Designing a nanobody against a bacterial ArsC family protein

Our target is a bacterial ArsC family protein, or possibly one domain of it: MVDARKERIDADAAWTILSSRPLVITARGKKVTEWQTTDTNKEAILKAAMGPSGNLRAPTLRLKDRIVVGFHEDFYKATFAP

Our starting binder is a nanobody of 120 residues: QVQLQESGGGLVQAGGSLRLSCAASGSTSSILLMGWYRQAPGKQRELVAHSYSDGSTIYADSVKGRFTISRDNAKNTVYLQMNSLKPEDTAVYYCNAIVLRGYDDYEQYWGQGTQVTVSS

Predicted structure:
Amino acid sequence: MVDARKERIDADAAWTILSSRPLVITARGKKVTEWQTTDTNKEAILKAAMGPSGNLRAPTLRLKDRIVVGFHEDFYKATFAP
Amino acid sequence: QVQLQESGGGLVQAGGSLRLSCAASGSTSSILLMGWYRQAPGKQRELVAHSYSDGSTIYADSVKGRFTISRDNAKNTVYLQMNSLKPEDTAVYYCNAIVLRGYDDYEQYWGQGTQVTVSS
Repeated sequence: MVDARKERIDADAAWTILSSRPLVITARGKKVTEWQTTDTNKEAILKAAMGPSGNLRAPTLRLKDRIVVGFHEDFYKATFAP
Repeated sequence: QVQLQESGGGLVQAGGSLRLSCAASGSTSSILLMGWYRQAPGKQRELVAHSYSDGSTIYADSVKGRFTISRDNAKNTVYLQMNSLKPEDTAVYYCNAIVLRGYDDYEQYWGQGTQVTVSS
């Protein structure tokens, strides 16, 4: 048995995860923004995706063609409703 | 702290079914959602399904219509019913929980994983 592990992901590790997909969606409060994951957008994406502690914000959805960072209920339901 | 314990994995023939369970324990009063991810060898971990405390659910396109997530809030347990299994469903399946700690302040927890192997 192993305790569930809380994960802390710094900016370099976060970029490795985020750049593994061509799209990133960031949800911060009520704002949802879509980004193409290019080196040109890297600084802006990380500013939107990282929390005040310098770690990648939770939750993170790792989908086939995009990563969704942060939680926005209406966005989740619109994107994945049956 | 939250502990997640998966069970129900195993070997099954293509077309068969399995049911996974994940029980959460510890500081469970603030769990916002529970779900499942999977990781095949040499591939990145990917979402399978999420179940939110309000009863809503999210599925990856690759499993829609075949997999069903359900949740027993009294037991803080999430289930994944996997039907019509295919060899490409072979992976380690990880339980995931998102815990709300404050305004817009979330924590993400992972279980140890349970192996699902689908033979042709």

We number each chain sequentially, without an antibody numbering scheme. Target residues are always identified as such, and all others belong to the binder. Every structure and binding outcome here comes from computation, not from experiment.

Let's look at the site. At the start, CDR3 lies against the target's loop residues Ala4, Lys6, Arg57, Pro59 and Phe71, the last of which also meets CDR1. CDR2 faces a target helix carrying Glu73, Tyr76 and Lys77, with target Phe80 just beyond. The framework joins in along the target strand from Thr60 to Arg62.

1. With p.Ser53Arg and p.Ile58Val in CDR2 and p.Gln108Glu in CDR3, the variant's predicted affinity rises above that of the starting design. Position 53 has no steady partner before or after. The shorter Val58 lets go of target Tyr76 but keeps target Phe80. Glu108 rests on target Pro59, whereas the glutamine hydrogen-bonded to the backbone of target Thr60. The whole binder also shifts, bringing Leu33 onto target Phe71 and His50 onto target Tyr76 and Phe80. That new seating may be the benefit, and we carry all three replacements forward.

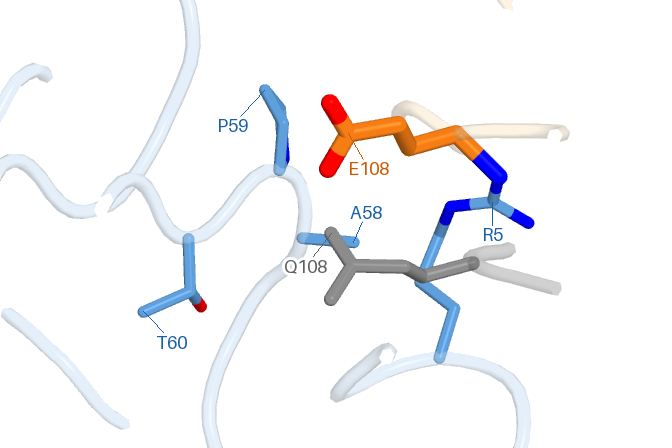
Here is p.Gln108Glu near target Arg5, Ala58, Pro59 and Thr60, with the old side chain gray, the new one orange and target residues blue. Throughout, dashed lines are the polar contacts of just the one model drawn; the text goes by what most predictions agree on, which may be fewer bonds.

2. Put simply, p.Leu32Tyr, p.Leu33Tyr and p.Glu108Leu are predicted to make this binder stick far less tightly than the best design so far. Both CDR1 leucines lay against target Phe71, and Glu108 against target Pro59. The variant finds no reliable placement, so we have no new contacts to read. Perhaps two bulky tyrosines crowd the space around target Phe71. We keep variant 1.

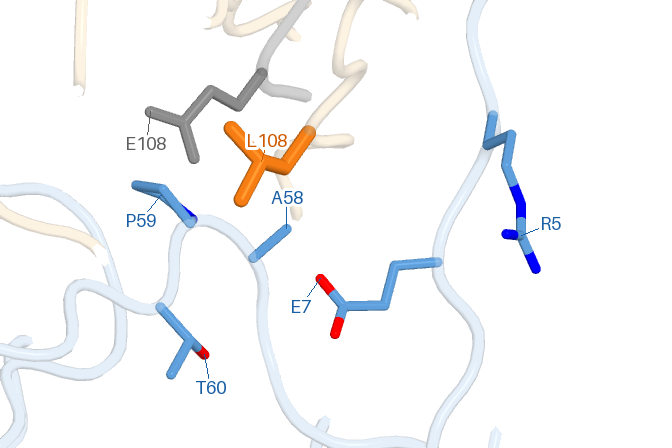
We see p.Glu108Leu near target Arg5, Glu7, Ala58, Pro59 and Thr60.

3. CDR2 is changed by p.Ser56Asp and p.Val58Gly, and what follows for predicted binding is enhancement. Ser56 hydrogen-bonded to target Lys77, and Asp56 now offers that positive charge a salt bridge. Gly58 gives up valine's packing on target Phe80, but next door Tyr59 gains a backbone-to-backbone hydrogen bond with target Ala81. Removing a side chain may let the two main chains approach. Both replacements stay, giving us a new best design so far.

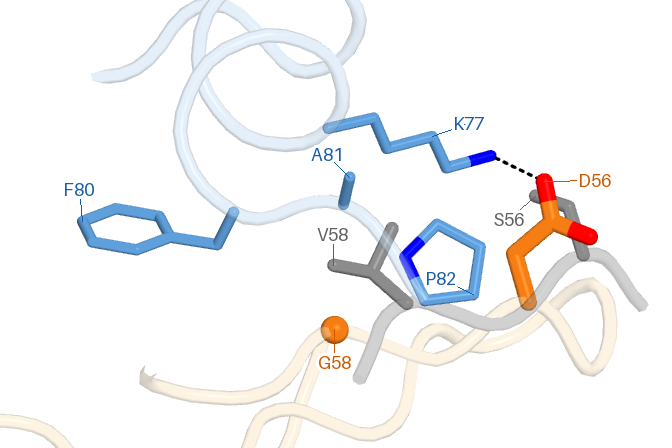
Here are p.Val58Gly and p.Ser56Asp beside target Lys77, Phe80, Ala81 and Pro82.

4. The variant with p.Tyr106Phe and p.Glu107Trp in CDR3 is expected to keep roughly the affinity of the best design so far. Phe106 covers target Pro59 and Phe71 as tyrosine did, which suggests that the hydroxyl matters little. Trp107, like the glutamate, lies along target Lys6. Glu108, which reaches the backbone of target Thr60 in variant 3, loses that hydrogen bond. With nothing gained overall, we stay with variant 3.

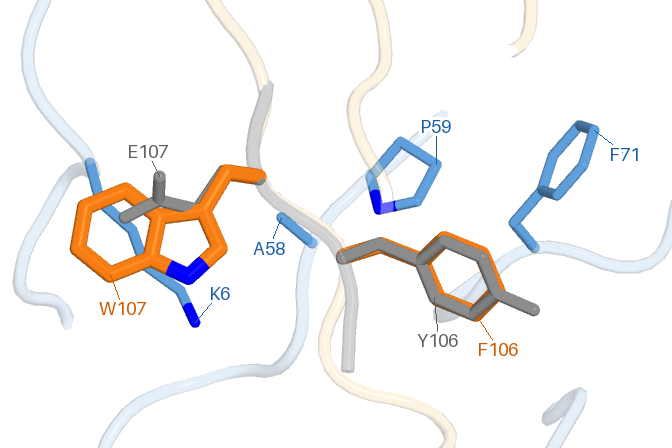
This view shows p.Tyr106Phe and p.Glu107Trp with target Lys6, Ala58, Pro59 and Phe71.

5. If CDR3 is given p.Ile98Leu, p.Tyr106Leu and p.Tyr109Phe, the binder is predicted to bind much worse. Ile98 spanned target Pro59, Phe71 and Tyr76, and leucine, branched differently, misses the last of these. Leu106 keeps target Phe71 but loses target Pro59, while Phe109 still sits on target Ala4. All three residues remain hydrophobic, so the trouble is plausibly one of shape. We keep none of them.

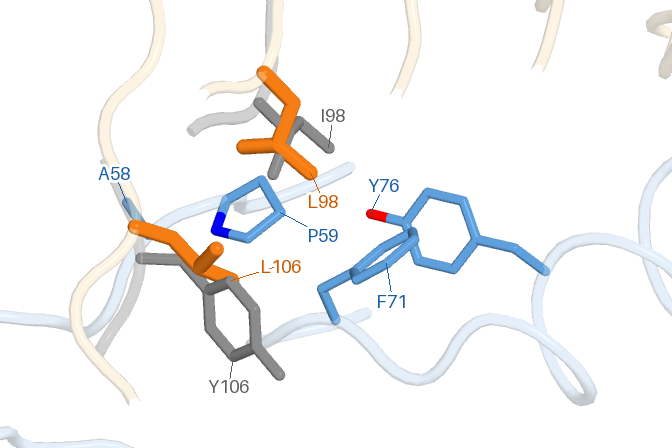
We see p.Ile98Leu and p.Tyr106Leu with target Ala58, Pro59, Phe71 and Tyr76.

6. With p.Leu32Tyr and p.Glu107Asp in place, modelled binding is far weaker than for the best design so far. Yet Tyr32 retains target Phe71 and adds a hydrogen bond to target Glu73, and Asp107 forms a salt bridge with target Lys6. The visible cost is that Ile98 comes off target Phe71. Disturbed packing may outweigh the polar gains, though the contacts hardly explain so large a drop. Variant 3 stands.

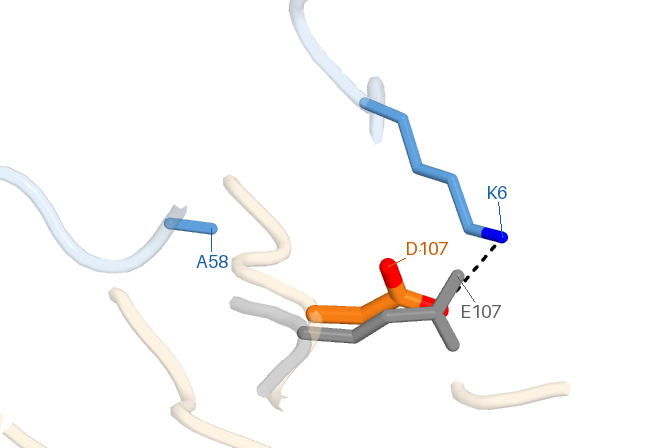
Here is p.Glu107Asp beside target Lys6 and Ala58.

7. With p.Ser29Gly in CDR1 and p.Leu100Ser in CDR3, predicted affinity climbs above that of the best design so far. Neither position touches the target steadily, before or after. Elsewhere, Asp104 settles against the target's Gly29, and Gln3 leaves target Asp3. The smaller residues may help the loops arrange themselves, but the contacts offer no direct explanation. We carry both replacements forward.

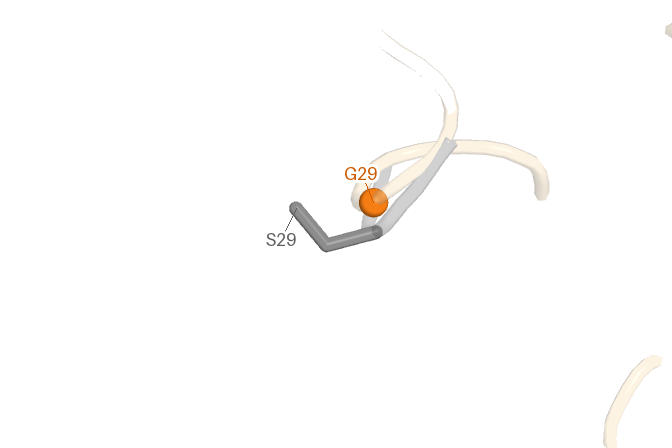
This is the binder's p.Ser29Gly, with no target residue close enough to be drawn.

8. In the prediction, p.Tyr103Asp and p.Tyr106Leu make this binder stick much less tightly. Tyr103 only grazed target Gly29 and Lys30, and aspartate finds no steady partner. Leu106 again loses target Pro59, while Ile98 slips off target Phe71 and Tyr76. Both variants with Leu106 fare badly, hinting that a flat ring is needed to cover the target's proline and phenylalanine together. We stay with variant 7.

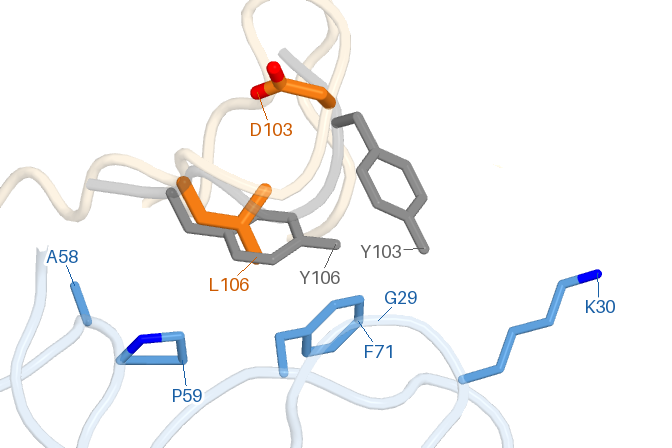
We see p.Tyr106Leu and p.Tyr103Asp with target Gly29, Lys30, Ala58, Pro59 and Phe71.

9. The binder is changed by p.Tyr106Arg and p.Glu108Val, and the computed result is severe impairment of binding. Arg106 holds target Pro59 but loses target Phe71, the reverse of what leucine does. Val108 also stays on target Pro59, but its side chain cannot make glutamate's hydrogen bond to the backbone of target Thr60. Either loss could matter, as could putting a positive charge on a nonpolar patch. We discard both replacements.

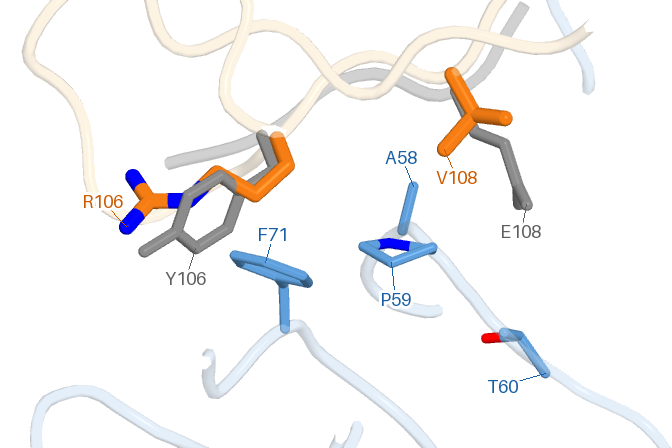
Here are p.Glu108Val and p.Tyr106Arg with target Ala58, Pro59, Thr60 and Phe71.

10. The variant with p.Ile98Phe and p.Tyr109Arg is expected to lose a great deal of affinity. The new residues keep the old partners: target Pro59, Phe71 and Tyr76 for Phe98, and target Ala4 for Arg109. Their neighbors suffer, however, as Tyr106 leaves target Pro59 and Glu107 leaves target Lys6. A larger residue at 98 may push CDR3 out of place, or Arg109 may be unwelcome near the target's lysine. Variant 7 remains our reference.

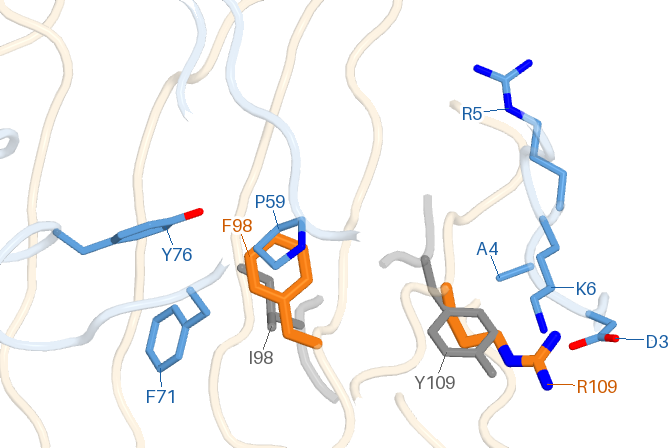
This view shows p.Ile98Phe and p.Tyr109Arg with target Asp3 to Lys6, Pro59, Phe71 and Tyr76.

11. Given p.Glu107Tyr and p.Glu108Gln, the binder is predicted to bind worse. Tyr107 still lies along target Lys6, but without the salt bridge that glutamate makes in variant 7. Gln108 keeps target Pro59 and loses the hydrogen bond to target Thr60. Removing two negative charges near a basic surface may be the cost, although variant 4 holds level without the one at 107. Both glutamates stay.

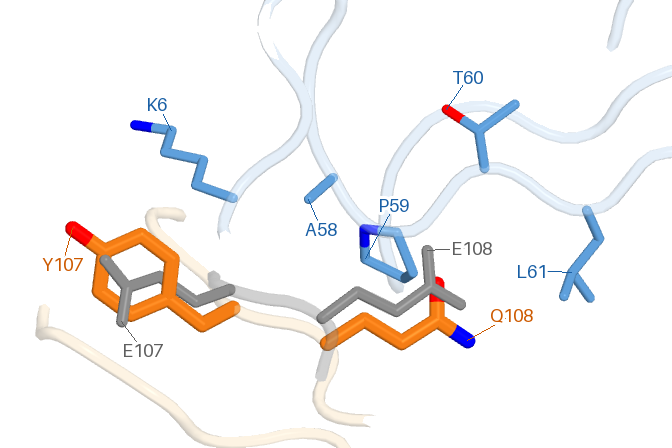
We see p.Glu108Gln and p.Glu107Tyr with target Lys6 and Ala58 to Leu61.

12. With p.Ile98Tyr and p.Glu107Trp in place, predicted binding is much weaker than for the best design so far. Tyr98 retains target Pro59 but loses target Phe71 and Tyr76. Trp107 touches target Lys6, with no salt bridge. Since variant 4 tolerates that tryptophan, albeit in a different setting, suspicion falls mainly on Tyr98, which may be too large for isoleucine's niche. We keep neither.

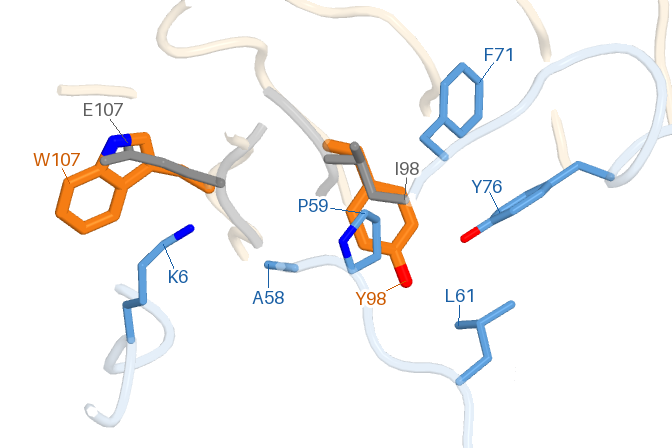
Here are p.Ile98Tyr and p.Glu107Trp with target Lys6, Ala58, Pro59, Leu61, Phe71 and Tyr76.

13. With p.Thr57Gly in CDR2 and p.Asp104Tyr in CDR3, predicted affinity sinks far below that of the best design so far. Thr57 only brushed the target's C-terminal residues, and glycine makes no steady contact. Asp104 did much more, lying against target Arg28, hydrogen-bonding to the backbone of target Gly29, and holding target Arg57 by a salt bridge and a backbone hydrogen bond. Tyrosine merely rests on target Gly29. Losing that polar anchor is the likelier cause, and variant 7 stands.

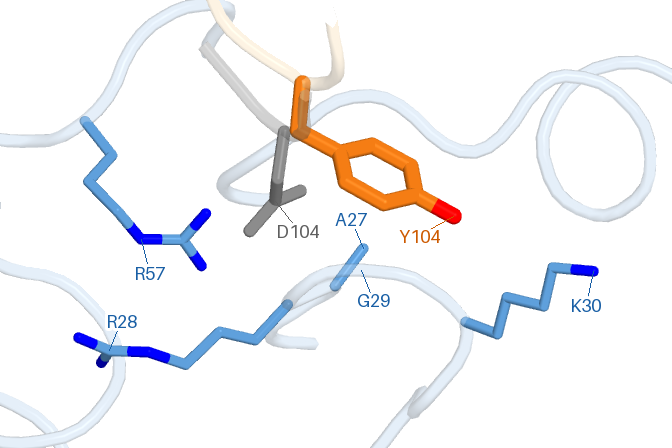
This is p.Asp104Tyr among target Ala27 to Lys30 and Arg57.

14. Put simply, p.Ile31Phe, p.Leu32Tyr and p.Glu107Asp leave the modelled binder sticking far less tightly. Position 31 has no steady partner either way, and Asp107 preserves the salt bridge to target Lys6. But Tyr32 loses leucine's contact with target Phe71, and Ile98 leaves target Phe71 and Tyr76. All three variants with Tyr32 fare badly, so it may disrupt this cluster, though it never comes alone. We set these replacements aside.

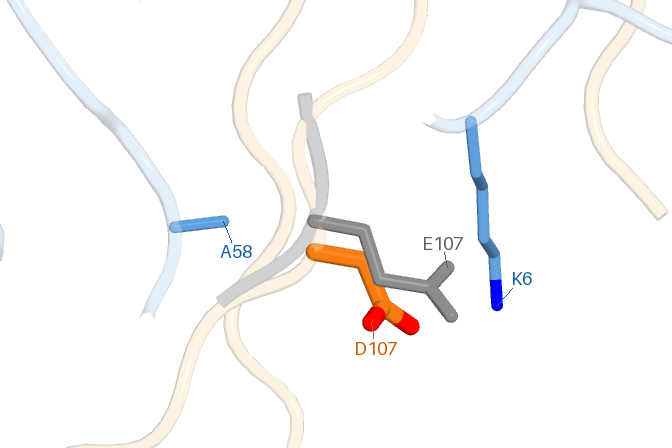
We see p.Glu107Asp with target Lys6 and Ala58.

15. CDR2 is changed by p.Tyr52His, p.Asp56Arg and p.Gly58Trp, and what follows is a large predicted impairment of binding. Tyr52 lay across target Glu73, Tyr76 and Lys77, whereas histidine has no steady contact. Arg56 touches target Lys77 and Pro82, but puts a like charge where the salt bridge was. Trp58 reaches target Leu63 and Phe80, while Leu47 loses the latter, as if displaced. Any of the three could be responsible, and we adopt none.

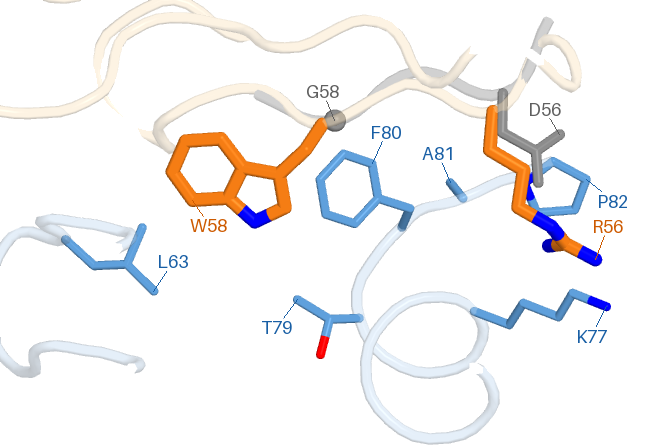
Here are p.Asp56Arg and p.Gly58Trp near target Leu63, Lys77 and Thr79 to Pro82, with the old binder laid onto the new pose.

16. The variant with p.His50Asn and p.Tyr59Asn in CDR2 is expected to lose affinity. His50 leaned on target Tyr76, which asparagine scarcely reaches. Asn59 preserves the backbone hydrogen bond with target Ala81 but gives up tyrosine's packing on target Pro82. In both places a ring becomes a small amide, so lost contact surface is a reasonable explanation. Both rings stay.

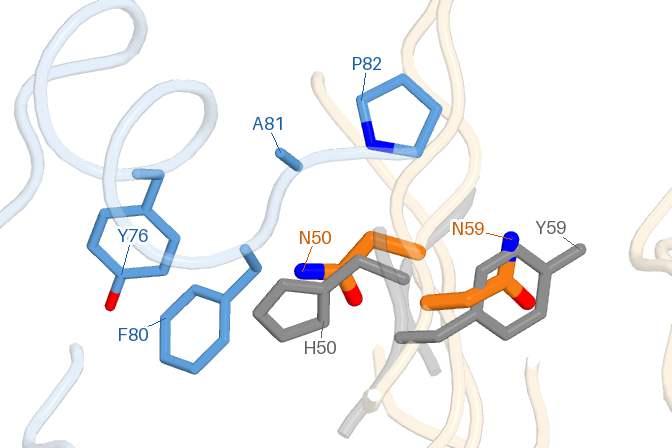
This view shows p.Tyr59Asn and p.His50Asn with target Tyr76, Phe80, Ala81 and Pro82.

17. If the binder is given p.Leu33Phe, p.Asp56Glu and p.Tyr59His, the prediction is that it binds worse. Phe33 keeps target Phe71 and adds target Tyr76, while His50 moves from that tyrosine to target Phe80. Glu56 maintains the salt bridge to target Lys77. His59, however, loses both target Ala81 and Pro82, which plausibly outweighs the extra packing at 33. We remain with variant 7.

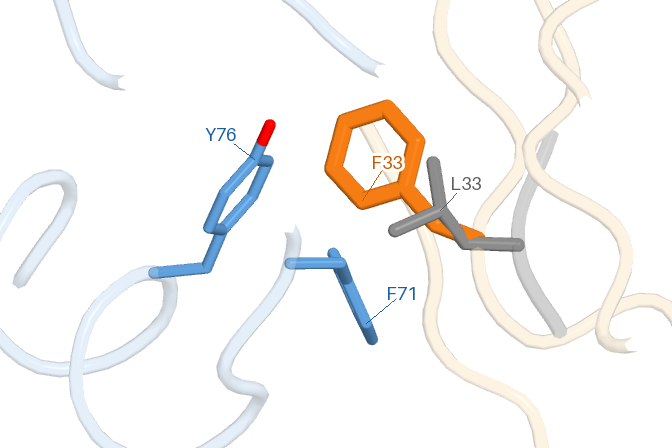
We see p.Leu33Phe beside target Phe71 and Tyr76.

18. With p.Tyr59Gln and p.Asp104Ser in place, computed binding is far weaker than for the best design so far. Gln59 just skims target Phe80 and Ala81, without tyrosine's backbone bond or its contact with target Pro82. Ser104 only brushes target Gly29 and loses the hold on target Arg57. A small neutral residue thus seems no more able than a large one to stand in for aspartate, though position 59 may share the blame. Neither replacement is kept.

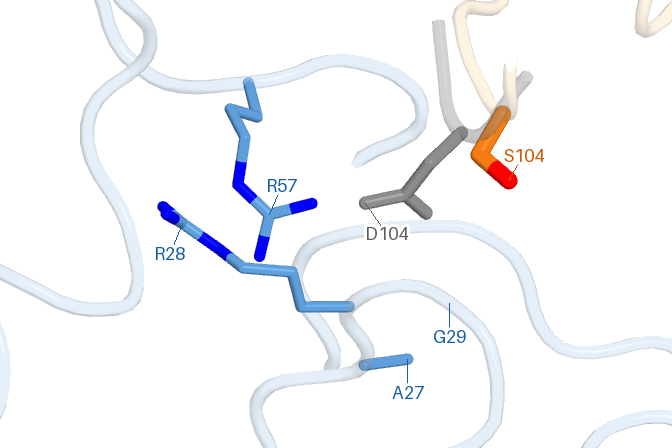
Here is p.Asp104Ser with target Ala27, Arg28, Gly29 and Arg57.

Our best design overall is variant 7, carrying p.Ser29Gly, p.Ser53Arg, p.Ser56Asp, p.Ile58Gly, p.Leu100Ser and p.Gln108Glu. It is predicted to bind far better than the starting design, with moderate confidence in the modelled interface.

Its sequence is: QVQLQESGGGLVQAGGSLRLSCAASGSTGSILLMGWYRQAPGKQRELVAHSYRDGDTGYADSVKGRFTISRDNAKNTVYLQMNSLKPEDTAVYYCNAIVSRGYDDYEEYWGQGTQVTVSS

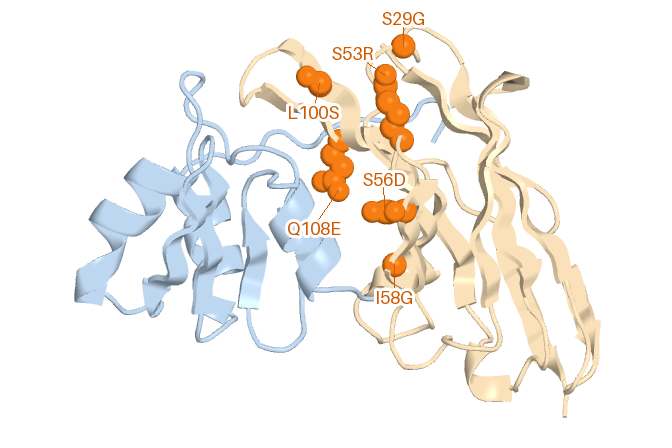
The whole final complex shows the target in pale blue, the binder in pale orange and the side chains that differ from the start as orange spheres.

So what does this target want? Every variant combines replacements, so the lessons for individual positions are inferences. The predictions favor a closely fitted hydrophobic center on target Pro59, Phe71 and Tyr76, with isoleucine at 98, tyrosine or phenylalanine at 106, and leucines at 32 and 33. Around it they favor acids facing the target's basic residues, above all Asp104 at target Arg57, along with Asp56 at target Lys77. They also lean toward keeping Glu107 at target Lys6 and Glu108 at the backbone of target Thr60. In CDR2 they favor rings at 50, 52 and 59, with glycine at 58 beside the backbone pairing to target Ala81. They disfavor added bulk at 32 or 98, loss of the ring at 106, a neutral residue at 104 and a positive one at 56, and they do not reward new contacts that come at the expense of the central packing.